# Shaping a minibinder against a Paenibacillus transposase

The target is an IS3/IS911 family transposase from Paenibacillus, or possibly one domain of it.

Target sequence: MKLWRKGIREKGFAAPAGEQQSEQWSTRDKFLIVVETSTLSEIELAGYCRKKGLYVEQVKSWQENCMQANGGVAQELALAQRREKEREKELKQVKKELQRKESALAETAVLLVLRKKADAIWGPKDEEV

Starting binder: SKKKVKEKKKEILRIFLAFLAPFMDEKDLEELLDAYEAEDDIDDRIEAVIEVAEGMSPEMREIAEAMREMMERIDREDEEEDS

The predicted pose of the binder on its target:
């Protein structure tokens, strides 16, 4: 026959049964709890939860939700940082191109002055009425 | 140490953004990212992001106030360890 294993306490905590634990914590409170627990080891987390009257699985659930939401925001932040770097490169390139065009204009202006001087020396002097 | 505190603040900022995410539309996200990108220093960046979030929705303001309280606590604890 199929033997069933026992002696396994998957609940793991003997905290008093609150009614609807997921609805009792404000988003503000969950944020603070996740921050305080983010650097804790499993042992430290268990101690924290005992002191605060929390269930470890409850906090882990909030941490997991944070990781899923953070993936989307973190991706957008990374894309924004990449776009900023690309704009910076483009701005530098546009500035270099502007400087090259300004130099070319300055050279063209010099050539026009020289051409006018050449015309004054060899150019036609038609003073016909 | 100061390096550990800065890395802790970076992690907390990531958590903060994750908790704001459900309350932000695309326009809110653009404003927040602009504030984030305007600063290079982690403390200035956190302050800029907090100020933007405080001006958005009541839910985001509430989370931003909690973030501000957390930053003040961390700074207070860091000064005590240095003393």
């Amino acid at each position: 026959m199929k033997l069933w294993r026992k002696g396994i306490r998957e609940k793991g905590f003997a905290a008093p049964a609150g009614e609807q634990q997921s609805e009792q914590w404000s988003t503000r409170d969950k944020f603070l709890i996740v921050v305080e627990t983010s650097t804790l080891s499993e042992i430290e987390l268990a101690g924290y939860c005992r002191k605060k009257g929390l269930y470890v699985e409850q906090v882990k659930s909030w941490q997991e939700n944070c990781m899923q939401a953070n993936g989307g925001v973190a991706q957008e932040l990374a894309l924004a940082q990449r776009r900023e770097k690309e704009r910076e490169k483009e701005l530098k390139q546009v500035k270099k191109e502007l400087q090259r065009k300004e130099s070319a204009l300055a050279e063209t202006a010099v050539l026009l002055v020289l051409r006018k001087k050449a015309d004054a020396i060899w150019g036609p002097k038609d003073e016909e009425v | 140490s100061k390096k550990k505190v800065k890395e802790k603040k970076k992690e907390i900022l990531r958590i903060f953004l994750a908790f704001l995410a459900p309350f932000m539309d695309e326009k809110d996200l653009e404003e927040l990212l602009d504030a984030y990108e305007a600063e290079d220093d982690i403390d200035d960046r956190i302050e800029a992001v907090i100020e933007v979030a405080e001006g958005m929705s009541p839910e985001m303001r509430e989370i931003a106030e909690a973030m501000r309280e957390m930053m003040e606590r961390i700074d207070r604890e860091d000064e005590e360890e240095d003393s």

All structures here, and all verdicts on whether a mutation helps, harms or preserves binding, are computed rather than measured.

## The beginning of binder helix 1

Problem: Binder E11 only grazes target S38. How does E11K affect the bound state?

Solution: Its predicted stability is about the same. Lysine hydrogen-bonds to the backbone of target S38, but this brings no clear benefit, and E11 stays.

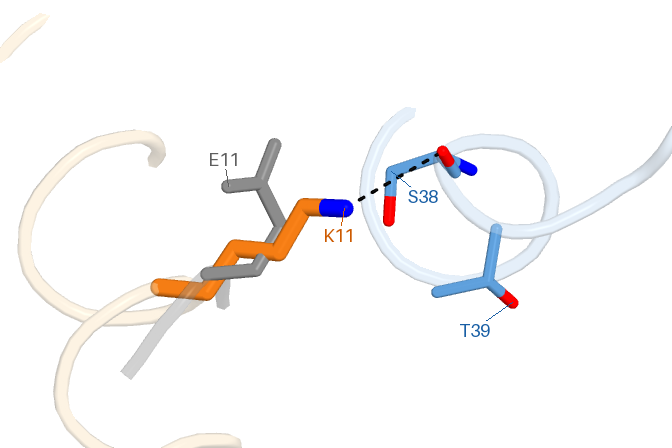
E11K near target S38 and T39, with the old side chain gray, the new one orange and target residues blue. Only one of the repeated predictions is pictured each time, with dashes for its possible hydrogen bonds; a bond that most other predictions lack is treated as absent in the text.

Problem: Binder K8 has no steady contact with the target. Does K8R improve binding?

Solution: Yes, the prediction improves, and this variant becomes the working design. Arginine hydrogen-bonds to target S38 and the backbone of V35, and rests against T39. Its broad guanidinium group probably bridges these partners more easily than lysine's single amine.

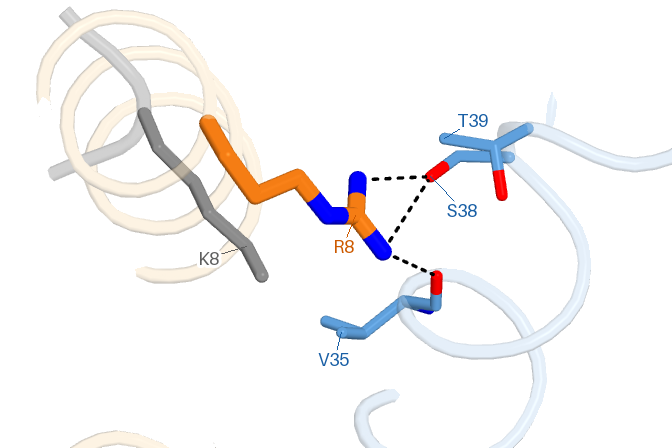
K8R with target V35, S38 and T39.

## Binder helices 1 and 2 along the target's long helix

Problem: Binder P22, late in helix 1, makes no lasting target contact. Would P22M compromise the binder's hold?

Solution: Unlikely; the modelled hold tightens, and M22 is carried forward. Methionine lies against target N65, C66 and A69, apparently filling space that proline cannot reach. Elsewhere, binder D34 gains a salt bridge with target R83, binder E30 comes near the like-charged target E76, and binder R8 leaves target T39.

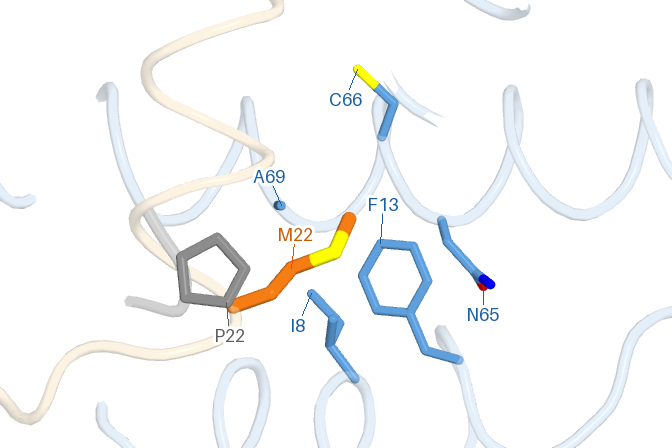
P22M among target I8, F13, N65, C66 and A69.

Problem: Binder E30, in helix 2, sits near target E76, another negative charge. Does E30K favour binding or disfavour it?

Solution: The prediction disfavours it, so E30 stays. Lysine finds no steady partner, binder D34 loses target R83, and binder E37 loses target L77 and Q81. These losses along the helix may outweigh any relief from repulsion.

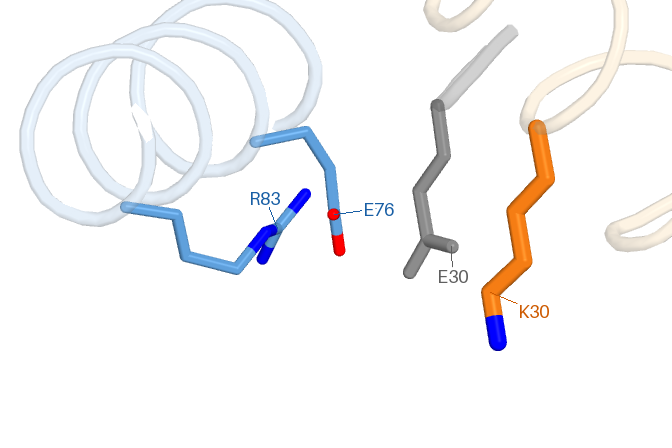
E30K with target E76 and R83.

Problem: Binder L33 rests on target E76 and L77. What does L33Y do to affinity?

Solution: It reduces predicted affinity, and leucine is kept. Tyrosine reaches target L77, A80 and Q81, hydrogen-bonding to the Q81 backbone. However, binder Y36 and E37 lose target L77, and the bridge from binder D34 to target R83 breaks. The larger ring seems to make its contacts at its neighbours' expense.

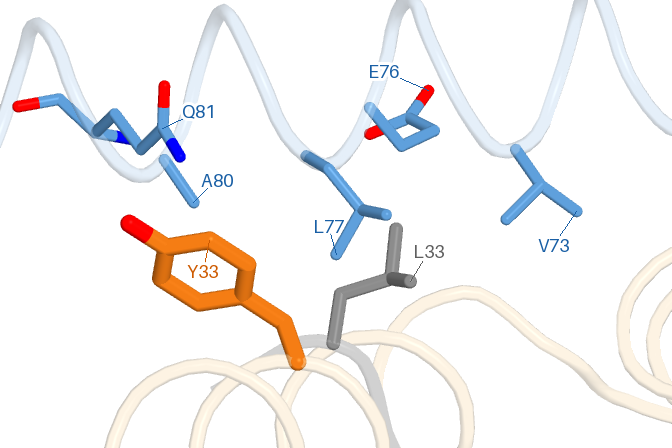
L33Y beside target E76, L77, A80 and Q81.

Problem: Binder M22 lies against target N65, C66 and A69. Does M22Y retain less affinity than the working design?

Solution: Yes, much less is predicted, so M22 remains. Tyrosine trades those partners for target I8, G12 and F13, and binder E37 loses target Q81. A rigid ring probably cannot settle where the flexible methionine does.

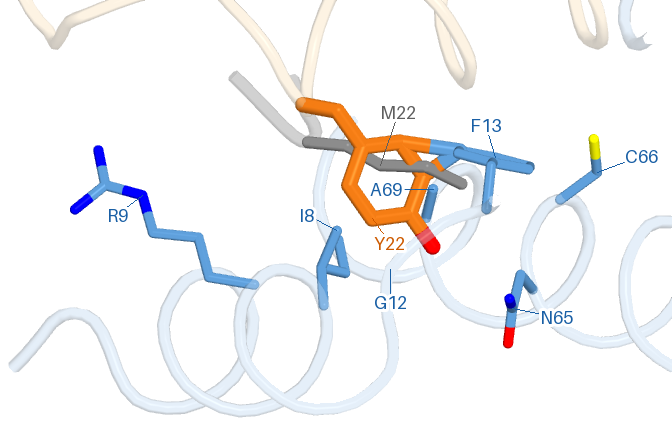
M22Y with target I8, G12, F13, N65, C66 and A69.

Problem: Binder A18, in helix 1, touches target C66. What is the impact of A18H on the bound state?

Solution: It is destabilised in the model, and alanine stays. Histidine reaches target C66, V73 and A74, and new contacts appear elsewhere with target V73, L77 and R83. Yet binder I15 and F19 both lose target V34, suggesting that the extra bulk levers helix 1 away from a hydrophobic patch.

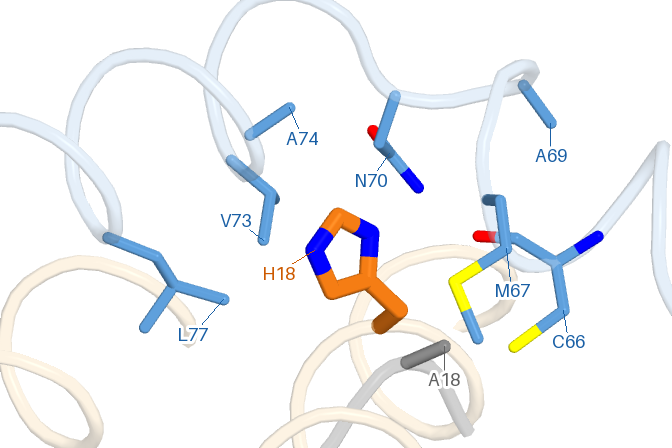
A18H near target C66, N70, V73 and A74.

Problem: Binder E37, in helix 2, leans on target L77, A80 and Q81. Is E37A an improvement?

Solution: Yes, a predicted improvement, and it joins the working design. Alanine keeps target A80 and Q81, while binder D34 gains a salt bridge with target R87. A small, helix-favouring residue may fit more comfortably here, and it removes a negative charge near target E84.

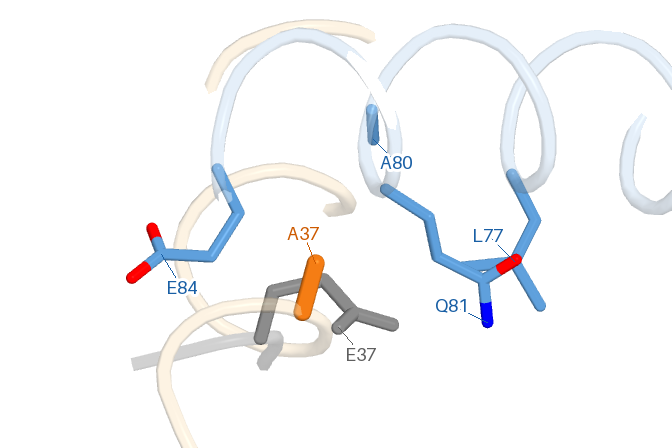
E37A with target L77, A80, Q81 and E84.

Problem: Would M22S, replacing the binder methionine that meets target N65, C66 and A69, weaken the hold?

Solution: Yes, the computed hold weakens greatly, and M22 is retained. Serine makes no steady target contact, and binder M70 loses target F31. Taken with proline and tyrosine, this suggests the position needs both reach and flexibility.

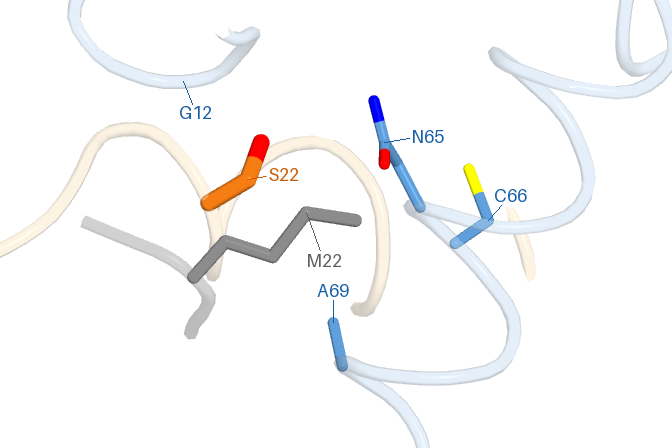
M22S near target G12, N65, C66 and A69.

## Binder helix 4 and other positions flanking helix 1

Problem: Binder I63, in helix 4, sits against target T27 and F31. Does I63L favour binding or disfavour it?

Solution: The calculation favours it, and L63 enters the working design. Leucine has the same partners. Binder F19 gains target T27 and the backbone of binder R14 hydrogen-bonds to target N70, though binder A66 loses target L32. Moving the side chain's branch away from the backbone may let the helices seat better.

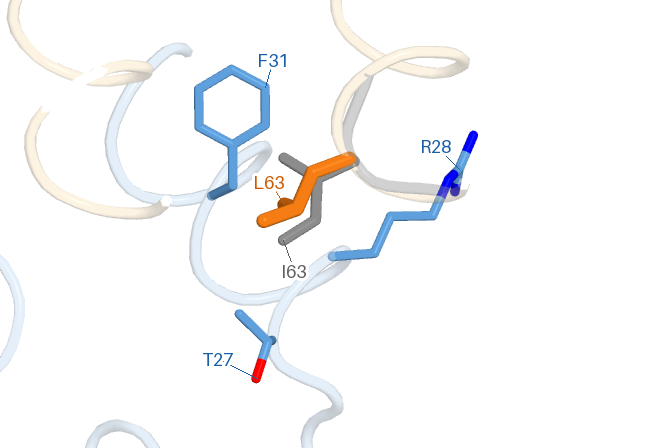
I63L with target T27, R28 and F31, the old binder laid onto the new pose.

Problem: Binder E69 forms a salt bridge with target R28. What does E69D do to affinity?

Solution: It leaves predicted affinity about where it was, and E69 is kept. The shorter aspartate hardly reaches target R28, so the bridge probably contributes little.

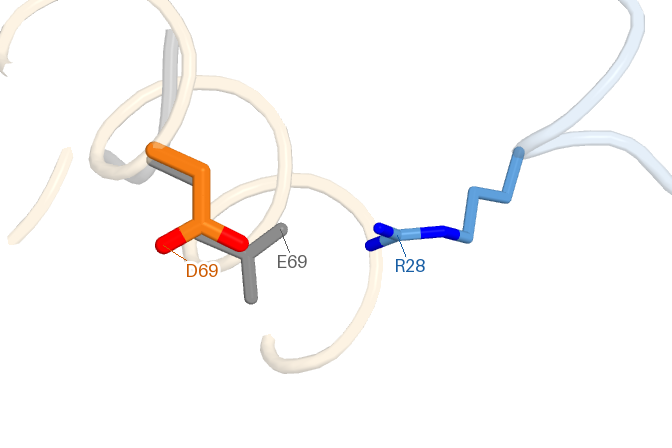
E69D with target R28.

Problem: Binder M70 covers target F31 and V35. Does the M70L variant retain less affinity?

Solution: No, it is expected to retain about the same, and M70 stays. Leucine keeps only target V35. Binder A66 regains target L32 while binder F19 loses target T27, small shifts that may offset each other.

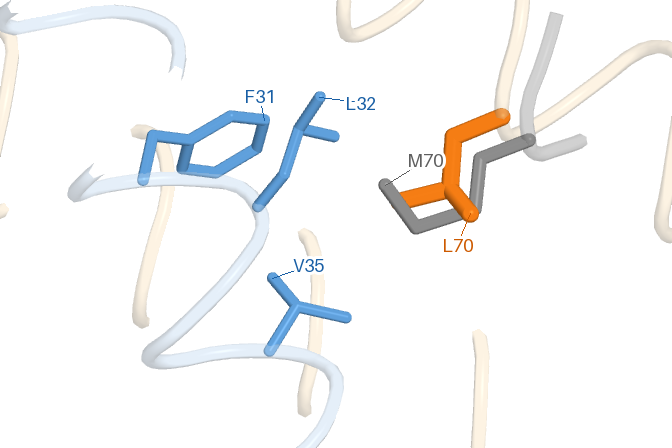
M70L near target F31, L32 and V35.

Problem: Binder Y36, in helix 2, rests against target L77. How would you characterise the effect of Y36R on the bound state?

Solution: It is predicted to be strongly destabilised, so tyrosine remains. Arginine has no steady target contact. Binder E11, L17 and D34 also lose target S38, V73 and R83, respectively. The aromatic ring probably gives the leucine a nonpolar surface that a charged chain cannot, and may help brace the binder.

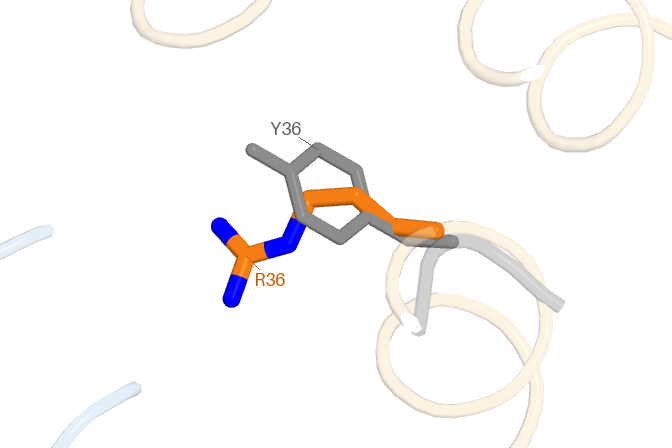
Y36R, with the old binder laid onto the new pose and no target residue close enough to draw.

Problem: Binder R73, in helix 4, began with a salt bridge to target E36 but has no steady partner in the working design. Does R73E improve binding?

Solution: No; computed binding is neither better nor worse, and R73 stays. Glutamate also finds no partner, which probably explains why reversing the charge matters so little.

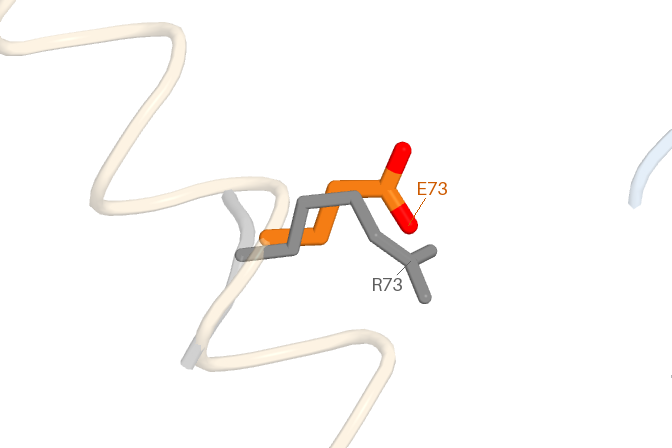
R73E, with no target residue close enough to draw.

Problem: Binder E59, in helix 4, makes no consistent target contact. Would E59R compromise the hold?

Solution: Unlikely; the predicted hold is much the same, and E59 is retained. Arginine reaches target T27 while binder F19 loses it, perhaps an even exchange.

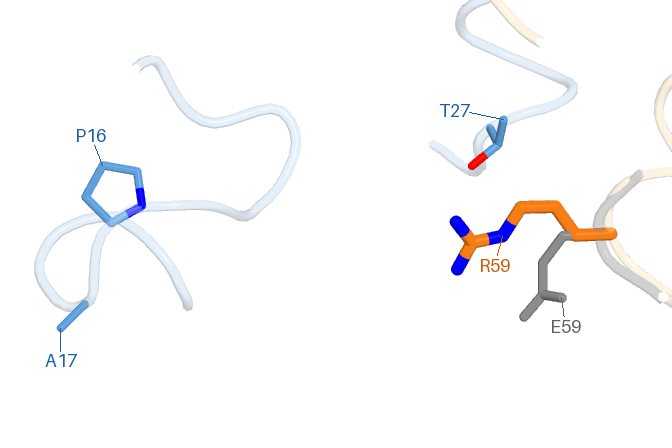
E59R near target P16, A17 and T27.

Problem: Binder D25, in the loop after helix 1, just brushes target R5. Does D25S favour binding or disfavour it?

Solution: Neither, the model suggests, so D25 remains. Serine is just as loosely associated with target R5, implying that the opposite charges were doing little.

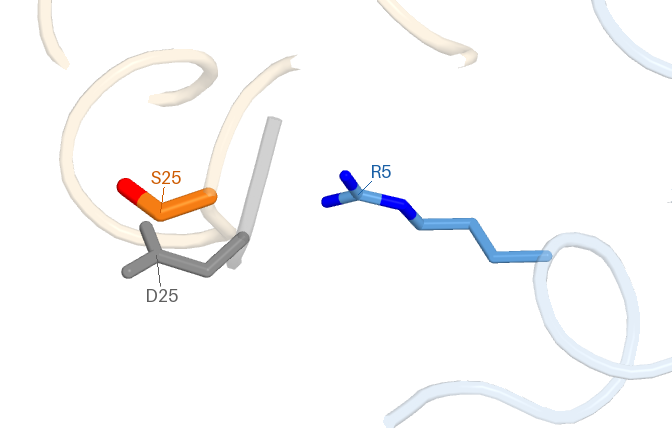
D25S with target R5.

Problem: What does M70G, which removes the binder side chain touching target F31 and V35, do to affinity?

Solution: Predicted affinity hardly moves, and M70 is kept. Glycine has no steady target contact; binder A66 gains target L32, and binder R14 loses its backbone bond to target N70. Since leucine and glycine are both tolerated, this side chain appears dispensable.

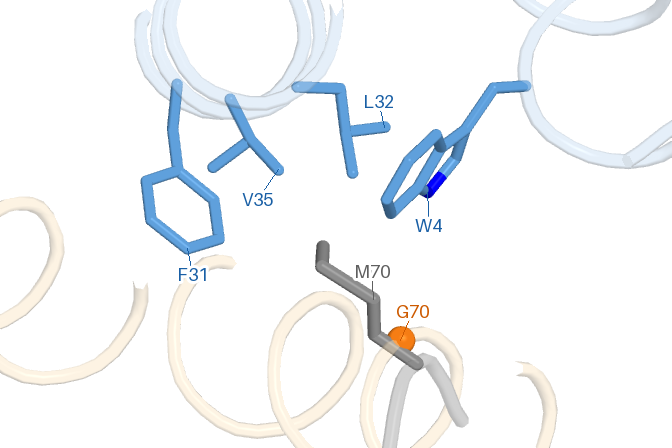
M70G near target W4, F31, L32 and V35.

## The middle of binder helix 1

Problem: Binder A18 sits against target C66. Does A18T retain less affinity than the working design?

Solution: Yes, far less by prediction, and A18 stays. Threonine touches target C66 and A69, but binder M22 loses A69. The hydrogen bonds from binder E11 and R14 to target S38 and N70 also disappear. As with histidine, space seems to be the limit, and threonine's branch next to the backbone may be especially awkward in a helix.

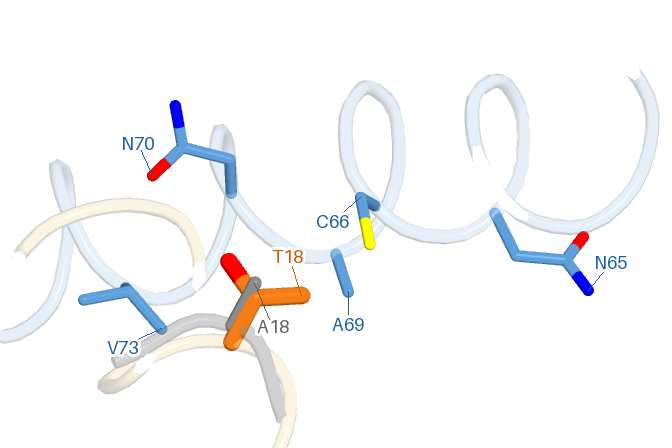
A18T among target N65, C66, A69, N70 and V73.

Problem: Binder F19 nestles among target F13, T27, K30, F31, V34 and C66. How does F19Y affect the bound state?

Solution: The modelled complex is destabilised, so phenylalanine stays. Tyrosine loses target F13 and T27, and binder R14 loses its backbone bond to target N70, although binder M70 gains target L32. This largely nonpolar pocket probably has no good place for an added hydroxyl.

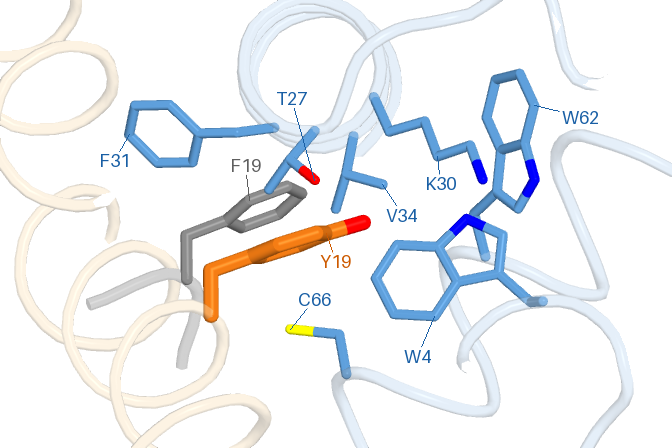
F19Y with target T27, K30, F31, V34 and C66.

## What this target wants from a binder

The best design overall carries K8R, P22M, E37A and I63L. Its predicted binding is far better than the starting binder's, and its interface is modelled with confidence.

Final binder: SKKKVKERKKEILRIFLAFLAMFMDEKDLEELLDAYAAEDDIDDRIEAVIEVAEGMSPEMRELAEAMREMMERIDREDEEEDS

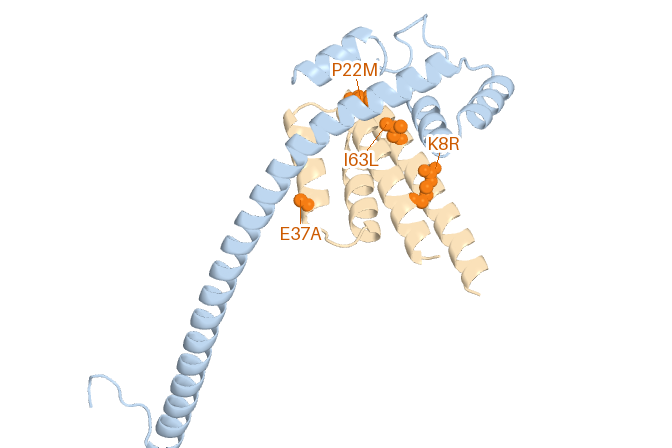
The final complex, with the target pale blue, the binder pale orange and side chains that differ from the start as orange spheres.

The predictions favour a closely fitted, hydrophobic helix 1 over target F31, V34, V35 and C66. Binder I12, I15 and F16 contribute to this face but were not varied. Of the options tried, position 18 prefers a small alanine, 19 a phenylalanine without a hydroxyl, and 22 a long, flexible methionine. Arginine at 8 adds hydrogen bonds to target V35 and S38.

On binder helix 2, the models favour leucine at 33, aromatic tyrosine at 36 against target L77, and alanine at 37 against target A80 and Q81. Binder D34 pairs with target R83 and R87, though it was never mutated. On helix 4, leucine at 63 suits target T27 and F31. Binder positions 11, 25, 59, 69, 70 and 73 tolerate the substitutions tried.

The predictions argue against added bulk at binder 18 or 33, tyrosine or serine at 22, arginine at 36, and reversing the charge at 30. A new contact is worth judging by what happens around it, since several variants gain partners at the mutated residue while neighbours lose theirs and predicted binding falls.